# Designing a minibinder for a Halorubellus universal stress protein

The target is a universal stress protein from Halorubellus.

Target sequence: MTLLVPYDGSALSKTALSRAQTFAEFTDEDLLALVVIPDEPGYAHRHDWLDPADTFDVGVVERKLTQEIRDVAPDAEVRAEFVENTEPTADTTMIVVRTIKEVAAELAVSVVFVGSQNAGKVTRPLASIGGTVADDARYDVHIVRHPDPEFADE

Starting binder: SRREARKSAQLVQDVEADPGVYPDVVDEIRLFYRALQQMLANNPGMSDGERRRLHRKFRRIVRRILRQQ

Co-folded model of the target and the binder:
Amino acid sequence: MTLLVPYDGSALSKTALSRAQTFAEFTDEDLLALVVIPDEPGYAHRHDWLDPADTFDVGVVERKLTQEIRDVAPDAEVRAEFVENTEPTADTTMIVVRTIKEVAAELAVSVVFVGSQNAGKVTRPLASIGGTVADDARYDVHIVRHPDPEFADE
Amino acid sequence: SRREARKSAQLVQDVEADPGVYPDVVDEIRLFYRALQQMLANNPGMSDGERRRLHRKFRRIVRRILRQQ
Repeated sequence: MTLLVPYDGSALSKTALSRAQTFAEFTDEDLLALVVIPDEPGYAHRHDWLDPADTFDVGVVERKLTQEIRDVAPDAEVRAEFVENTEPTADTTMIVVRTIKEVAAELAVSVVFVGSQNAGKVTRPLASIGGTVADDARYDVHIVRHPDPEFADE
Repeated sequence: SRREARKSAQLVQDVEADPGVYPDVVDEIRLFYRALQQMLANNPGMSDGERRRLHRKFRRIVRRILRQQ
């Protein structure tokens, strides 16, 4: 079984990654950090993946986020997904969340560790889907709501 | 080993009763406790020494989590 941590560089995602590493060590499960990188400079800037003056380059973003992941969880496997938003009715955040769900469904994931800002979109409450979809839950979701002090940006 | 199991269960009960522990931290500790119980159930051939060590490791992790919140 694999633990999945969507990583976006935030204090909450760093906290989730640190907690998942401790859980993986206890259960002897594999740990996968997932970085979803849209081909959209605005998204990268809103997430502070680039200095304001930098030209957008997905390879630079991938290397930066990968290094941050290594600093928090040295033994984590890192997977990057590069995505384009080609759907006229979807915003970039919807595509990122869909990608996370697709990777979680593709793998034998036992637990997804997520920060609360993205949690509602990733976890989609079973009660809101109704009984016909409730049987499709393949993994648990653990929501991190409070950043560990070591990762607080202030 | 029965003594160690009581210590682990008591720690979880204490965490659940403590209003100073954030709800998501309580949920995380419950996740670890469920994993502990599954590991013990899935390995019935585990020695008493190994079981005691696993309980102590669990409680050490719980105390670390509580310090970090």

Every structure and binding effect described here is a prediction, and nothing has been measured.

## Around target Phe26, His146 and Asp140

Q: Leu54, in the binder's helix 3, rests against target Phe26. What does L54V do?

A: The candidate scores about level with the template, the best design so far, which remains the starting binder. Valine still reaches Phe26, so a shorter hydrophobic side chain seems sufficient.

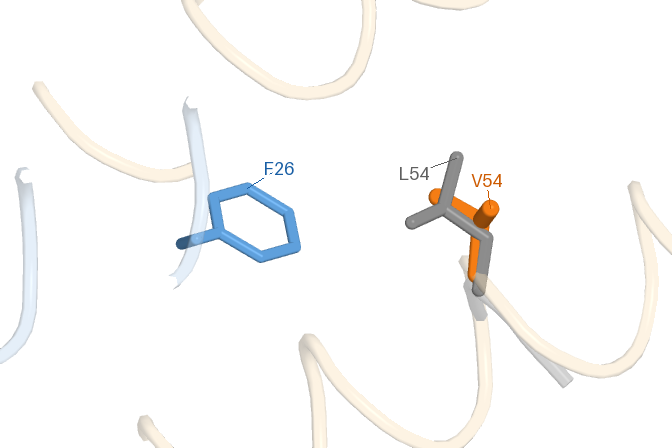
L54V beside target Phe26, with the old side chain in gray, the new one in orange and target residues in blue. Only one of the repeated predictions is pictured each time, with dashes for its possible hydrogen bonds; the text counts only contacts that most of the models share.

Q: Binder Tyr22 sits in a loop and touches target His146. How does Y22T fare?

A: Computed binding holds steady, and the template is kept. Threonine has no lasting target contact, while binder Lys57 gains a hydrogen bond to the backbone of target Glu25. The tyrosine looks dispensable.

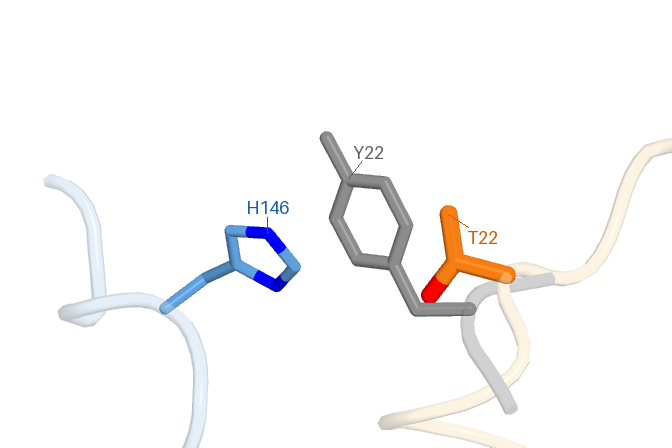
Y22T with target His146.

Q: In helix 2, binder Leu36 leans on target Phe26. What happens with L36F?

A: Predicted affinity is far lower, so leucine stays. The candidate cannot be placed reliably on the target, perhaps because a rigid ring crowds the other binder residues around Phe26.

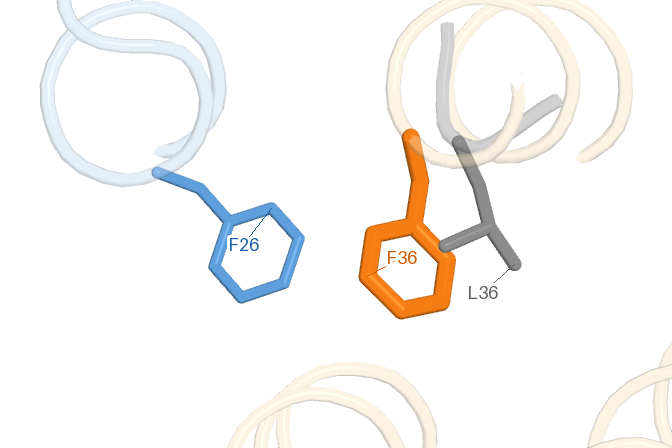
L36F with target Phe26.

Q: Binder Arg34, also in helix 2, forms a salt bridge with target Asp140. What about R34H?

A: It scores roughly the same and is not adopted. Histidine makes no consistent target contact, and binder Ala35 loses touch with target Phe26. The salt bridge apparently adds little.

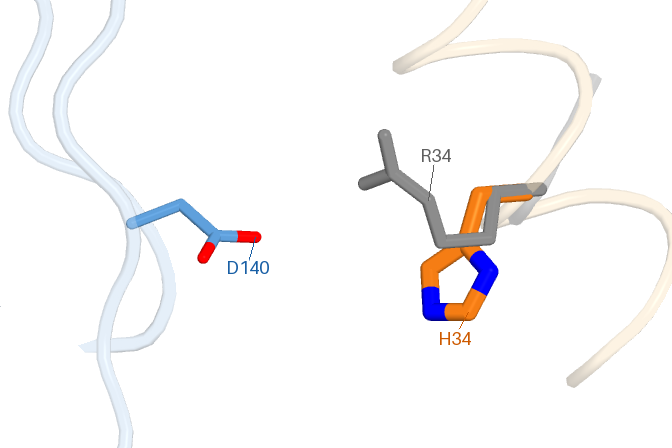
R34H with target Asp140.

Q: Binder Ile61 in helix 3 lies against target Thr22 and Phe26. What does I61F bring?

A: Computed binding goes up, and this candidate becomes the template. The ring keeps those contacts and extends to target Glu25. Binder Arg64 gains a salt bridge with Glu25, and binder Lys57 a hydrogen bond to Phe26's backbone, although binder Ala35 and Leu54 slip away from Phe26. The larger side chain probably covers this target helix more fully.

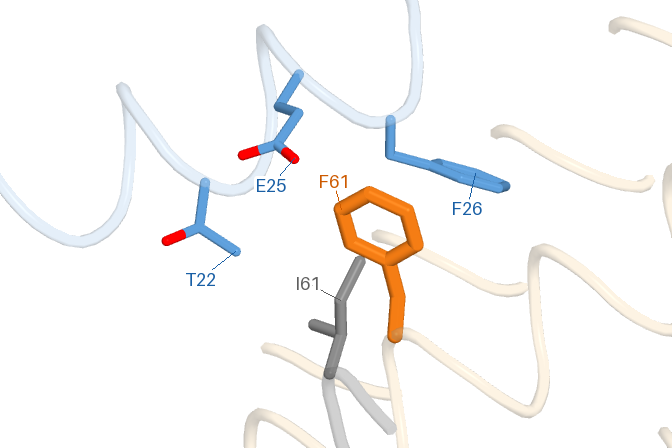
I61F with target Thr22, Glu25 and Phe26.

## Helix 2 against target Phe23

Q: Binder Leu31 nestles among target Phe23, Val111, Phe113 and His142. How does L31Q compare?

A: The calculation strongly disfavors it, and the template stands. No dependable binding arrangement emerges. Glutamine's amide would likely lack hydrogen-bond partners in this mostly nonpolar pocket.

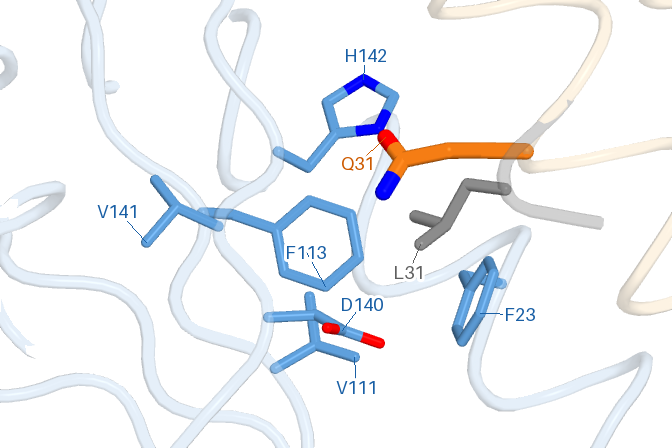
L31Q with target residues including Phe23, Val111, Phe113 and His142.

Q: What does L31D do in the same pocket?

A: Computed binding goes down sharply, with no trustworthy model of the complex, and the change is dropped. Burying aspartate means stripping water from a charge, which is probably too costly here.

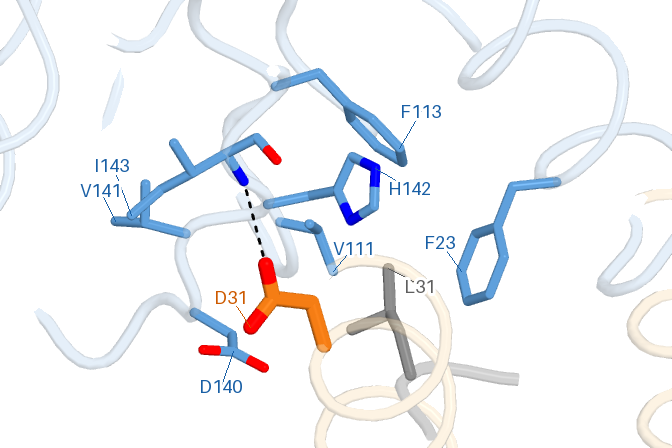
L31D with target residues including Phe23, Val111, Phe113 and Asp140.

Q: Next door, binder Phe32 contacts target Thr22, Phe23 and Phe26. What follows from F32K?

A: The candidate scores far below the template and is set aside. Its position on the target is uncertain, but a flexible, charged lysine plausibly cannot replace a ring that meets the target's aromatic side chains.

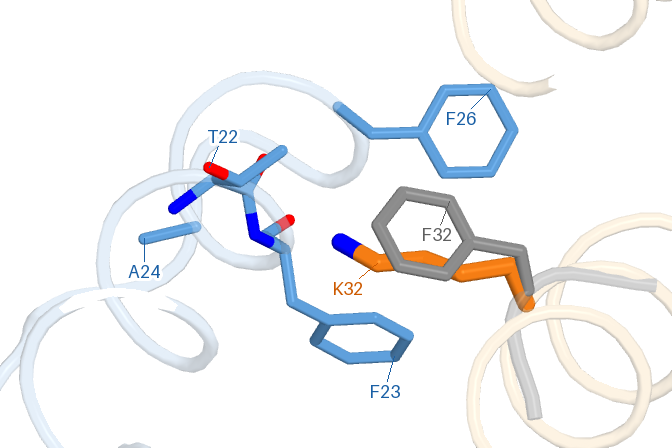
F32K, laid onto the earlier design's pose, with target Thr22, Phe23, Ala24 and Phe26.

Q: Back at binder Leu31, in the pocket by target Val111 and Phe113, how does L31K fare?

A: Predicted affinity is much lower, again without a reliable complex, so leucine remains. Neutral polar, negative and positive replacements all fare badly, suggesting that the pocket needs a hydrophobic occupant.

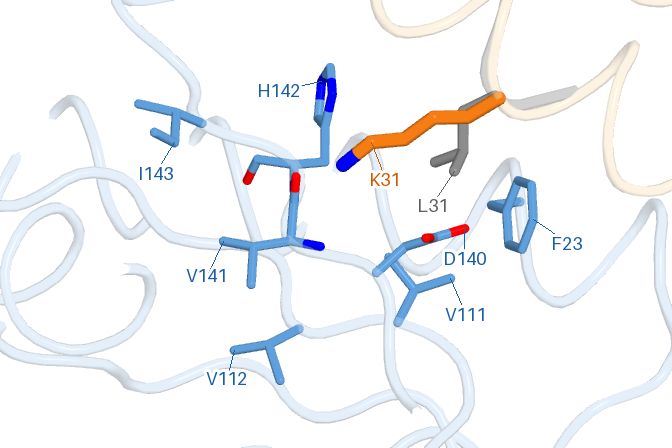
L31K, laid onto the earlier design's pose, with target residues including Phe23, Val111, Asp140 and His142.

Q: F32I puts a branched hydrophobic side chain where binder Phe32 meets target Thr22, Phe23 and Phe26. What is the result?

A: It is heavily disfavored and not kept, and its placement is unresolved. Taken with F32K, this suggests that hydrophobicity alone is insufficient and that the ring's size and flat shape matter.

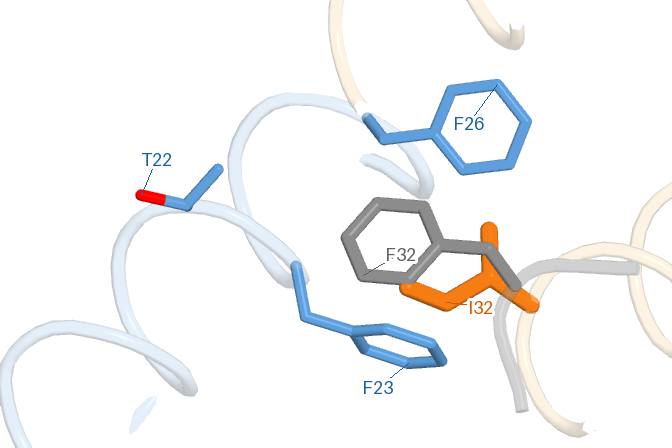
F32I with target Thr22, Phe23 and Phe26.

## Along the flanks of helices 2 and 3

Q: Binder Arg64 in helix 3 pairs with target Glu25. What does R64M do?

A: Computed binding goes down, so arginine stays. Methionine only grazes target Thr22 and cannot form the salt bridge. Binder Asp24 also loses a salt bridge with target Arg19, and binder Lys57 its hydrogen bond to target Phe26. The charge pair with Glu25 may help seat the whole binder.

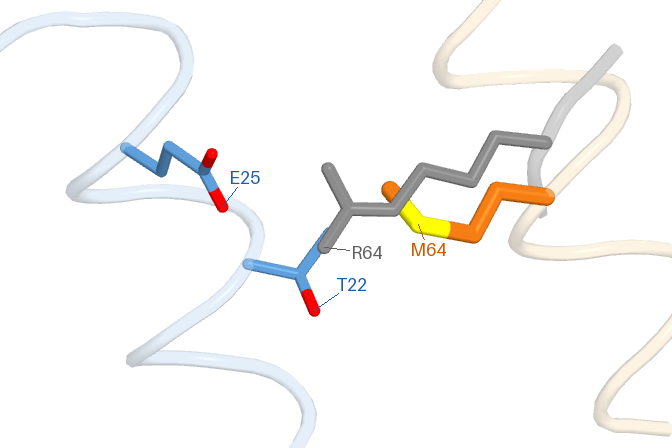
R64M with target Thr22 and Glu25.

Q: And R64N, at that same contact with target Glu25?

A: This one scores far below the template, which is retained. Asparagine holds no stable target contact, and the bridge from binder Asp24 to target Arg19 disappears again. Methionine lacks arginine's charge, while asparagine also lacks its reach, which may explain the larger drop.

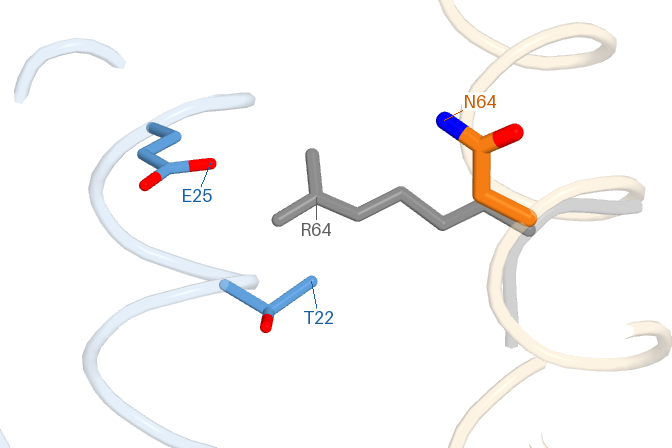
R64N with target Thr22 and Glu25.

Q: Binder Met39 in helix 2 lies over target Phe26 and Thr27. How does M39R compare?

A: Predicted affinity is about the same, and methionine is kept. Arginine just brushes target Phe26 and Asp28. Binder Ala35 regains contact with Phe26, while binder Lys57 loses its hydrogen bond there. This position seems exposed enough to accept a charge.

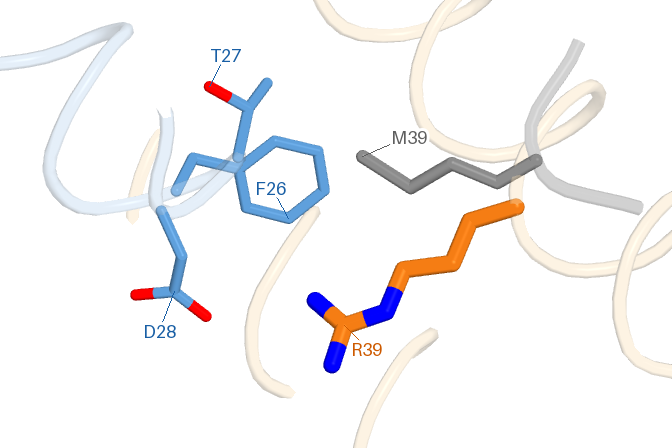
M39R with target Phe26, Thr27 and Asp28.

Q: In the current template, binder Arg34 makes only glancing contact with target Asp140. What happens with R34L?

A: Computed binding falls a long way, no convincing complex forms, and the change is discarded. The contacts do not explain this. Since histidine was tolerated in the starting binder, the site may simply prefer a polar residue.

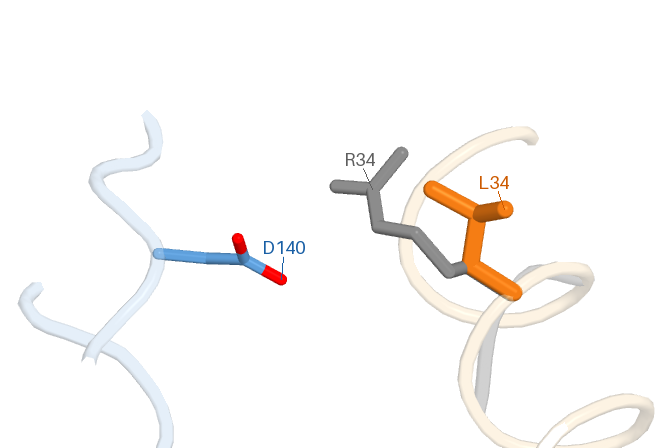
R34L, laid onto the earlier design's pose, with target Asp140.

Q: Binder Phe58 in helix 3 presses against target Phe26. What about F58I?

A: The calculation strongly disfavors it, leaving the template in place. Isoleucine still touches Phe26, but binder Asp24 loses its bridge to target Arg19, binder Leu31 its contact with target Val111, and binder Lys57 its hydrogen bond to Phe26. Such scattered losses suggest that the ring helps position the binder's helices.

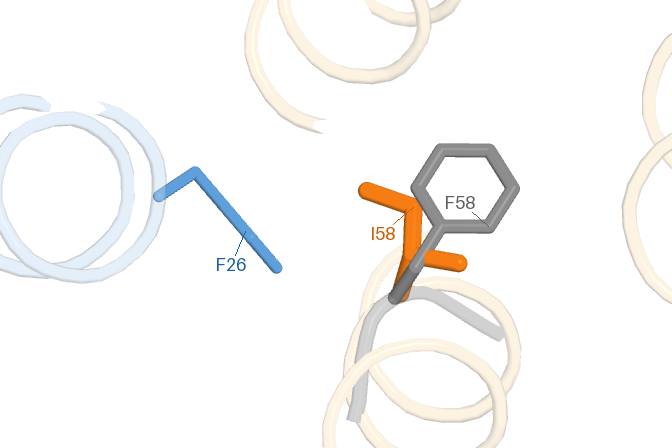
F58I beside target Phe26, with the old binder laid onto the new pose.

## Helix 2, from target Arg19 to Thr27

Q: Binder Glu28 lies against target Arg19 and forms a salt bridge with it. What does E28F do?

A: Predicted affinity is higher, and the candidate takes over as the template. Phenylalanine keeps contact with Arg19 and also reaches target Phe23, Phe113 and His142. Binder Leu54 returns to target Phe26 and binder Ile65 meets target Thr22, though binder Lys57 loses its backbone hydrogen bond. Filling this aromatic corner likely outweighs the lost salt bridge, and a ring can itself interact favorably with arginine.

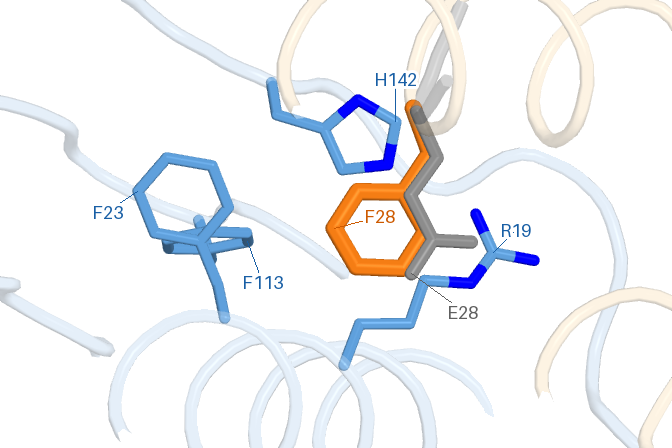
E28F with target Arg19, Phe23, Phe113 and His142.

Q: Binder Ala35 in helix 2 touches target Phe23. How does A35K fare?

A: It scores about even with the template and is not carried forward. Lysine keeps the Phe23 contact, reaches target Thr27 and forms a salt bridge with target Glu29. The cost of dehydrating and ordering a long, charged side chain may cancel these gains.

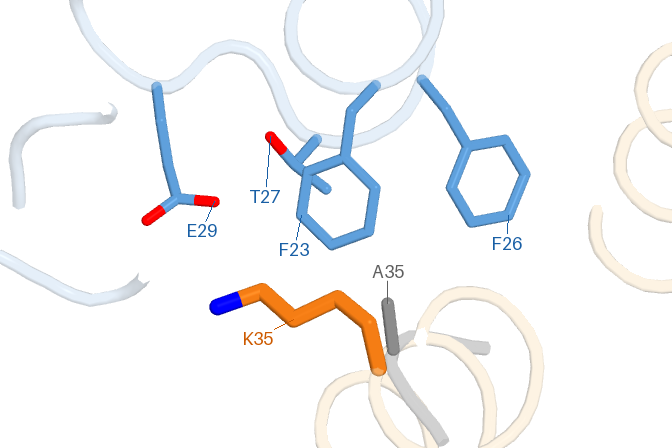
A35K with target Phe23, Phe26, Thr27 and Glu29.

## The whole interface

The best design carries I61F and E28F. It scores far above the starting binder, and its interface is predicted with confidence.

Final binder: SRREARKSAQLVQDVEADPGVYPDVVDFIRLFYRALQQMLANNPGMSDGERRRLHRKFRRFVRRILRQQ

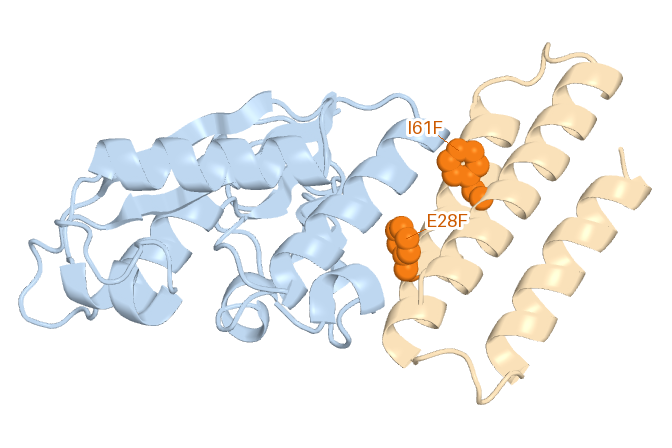
The final complex, with the target in pale blue, the binder in pale orange and the changed side chains, Phe28 and Phe61, as orange spheres.

The predictions favor a binder that covers target Phe23 and Phe26 with well-fitted hydrophobic side chains. On helix 2, that means leucine at 31 in the pocket by target Val111 and Phe113, phenylalanine at 32 across both target rings, and leucine at 36. Phenylalanine is also favored at binder position 28, beside target Arg19 and His142, and at 58 and 61 on helix 3.

Among the polar contacts, the calculation favors a long, positive side chain at binder position 64, facing target Glu25. Binder Asp24 bridges to target Arg19 and hydrogen bonds to the backbone of target Arg145 and His146, though it was never varied. Binder positions 22, 35, 39 and 54 each accept the replacement tried, without predicted gain.

The changes to avoid, by these predictions, are polar or charged residues at binder position 31, loss of the ring at 32 or 58, a ring at 36, leucine at 34, and an uncharged side chain at 64.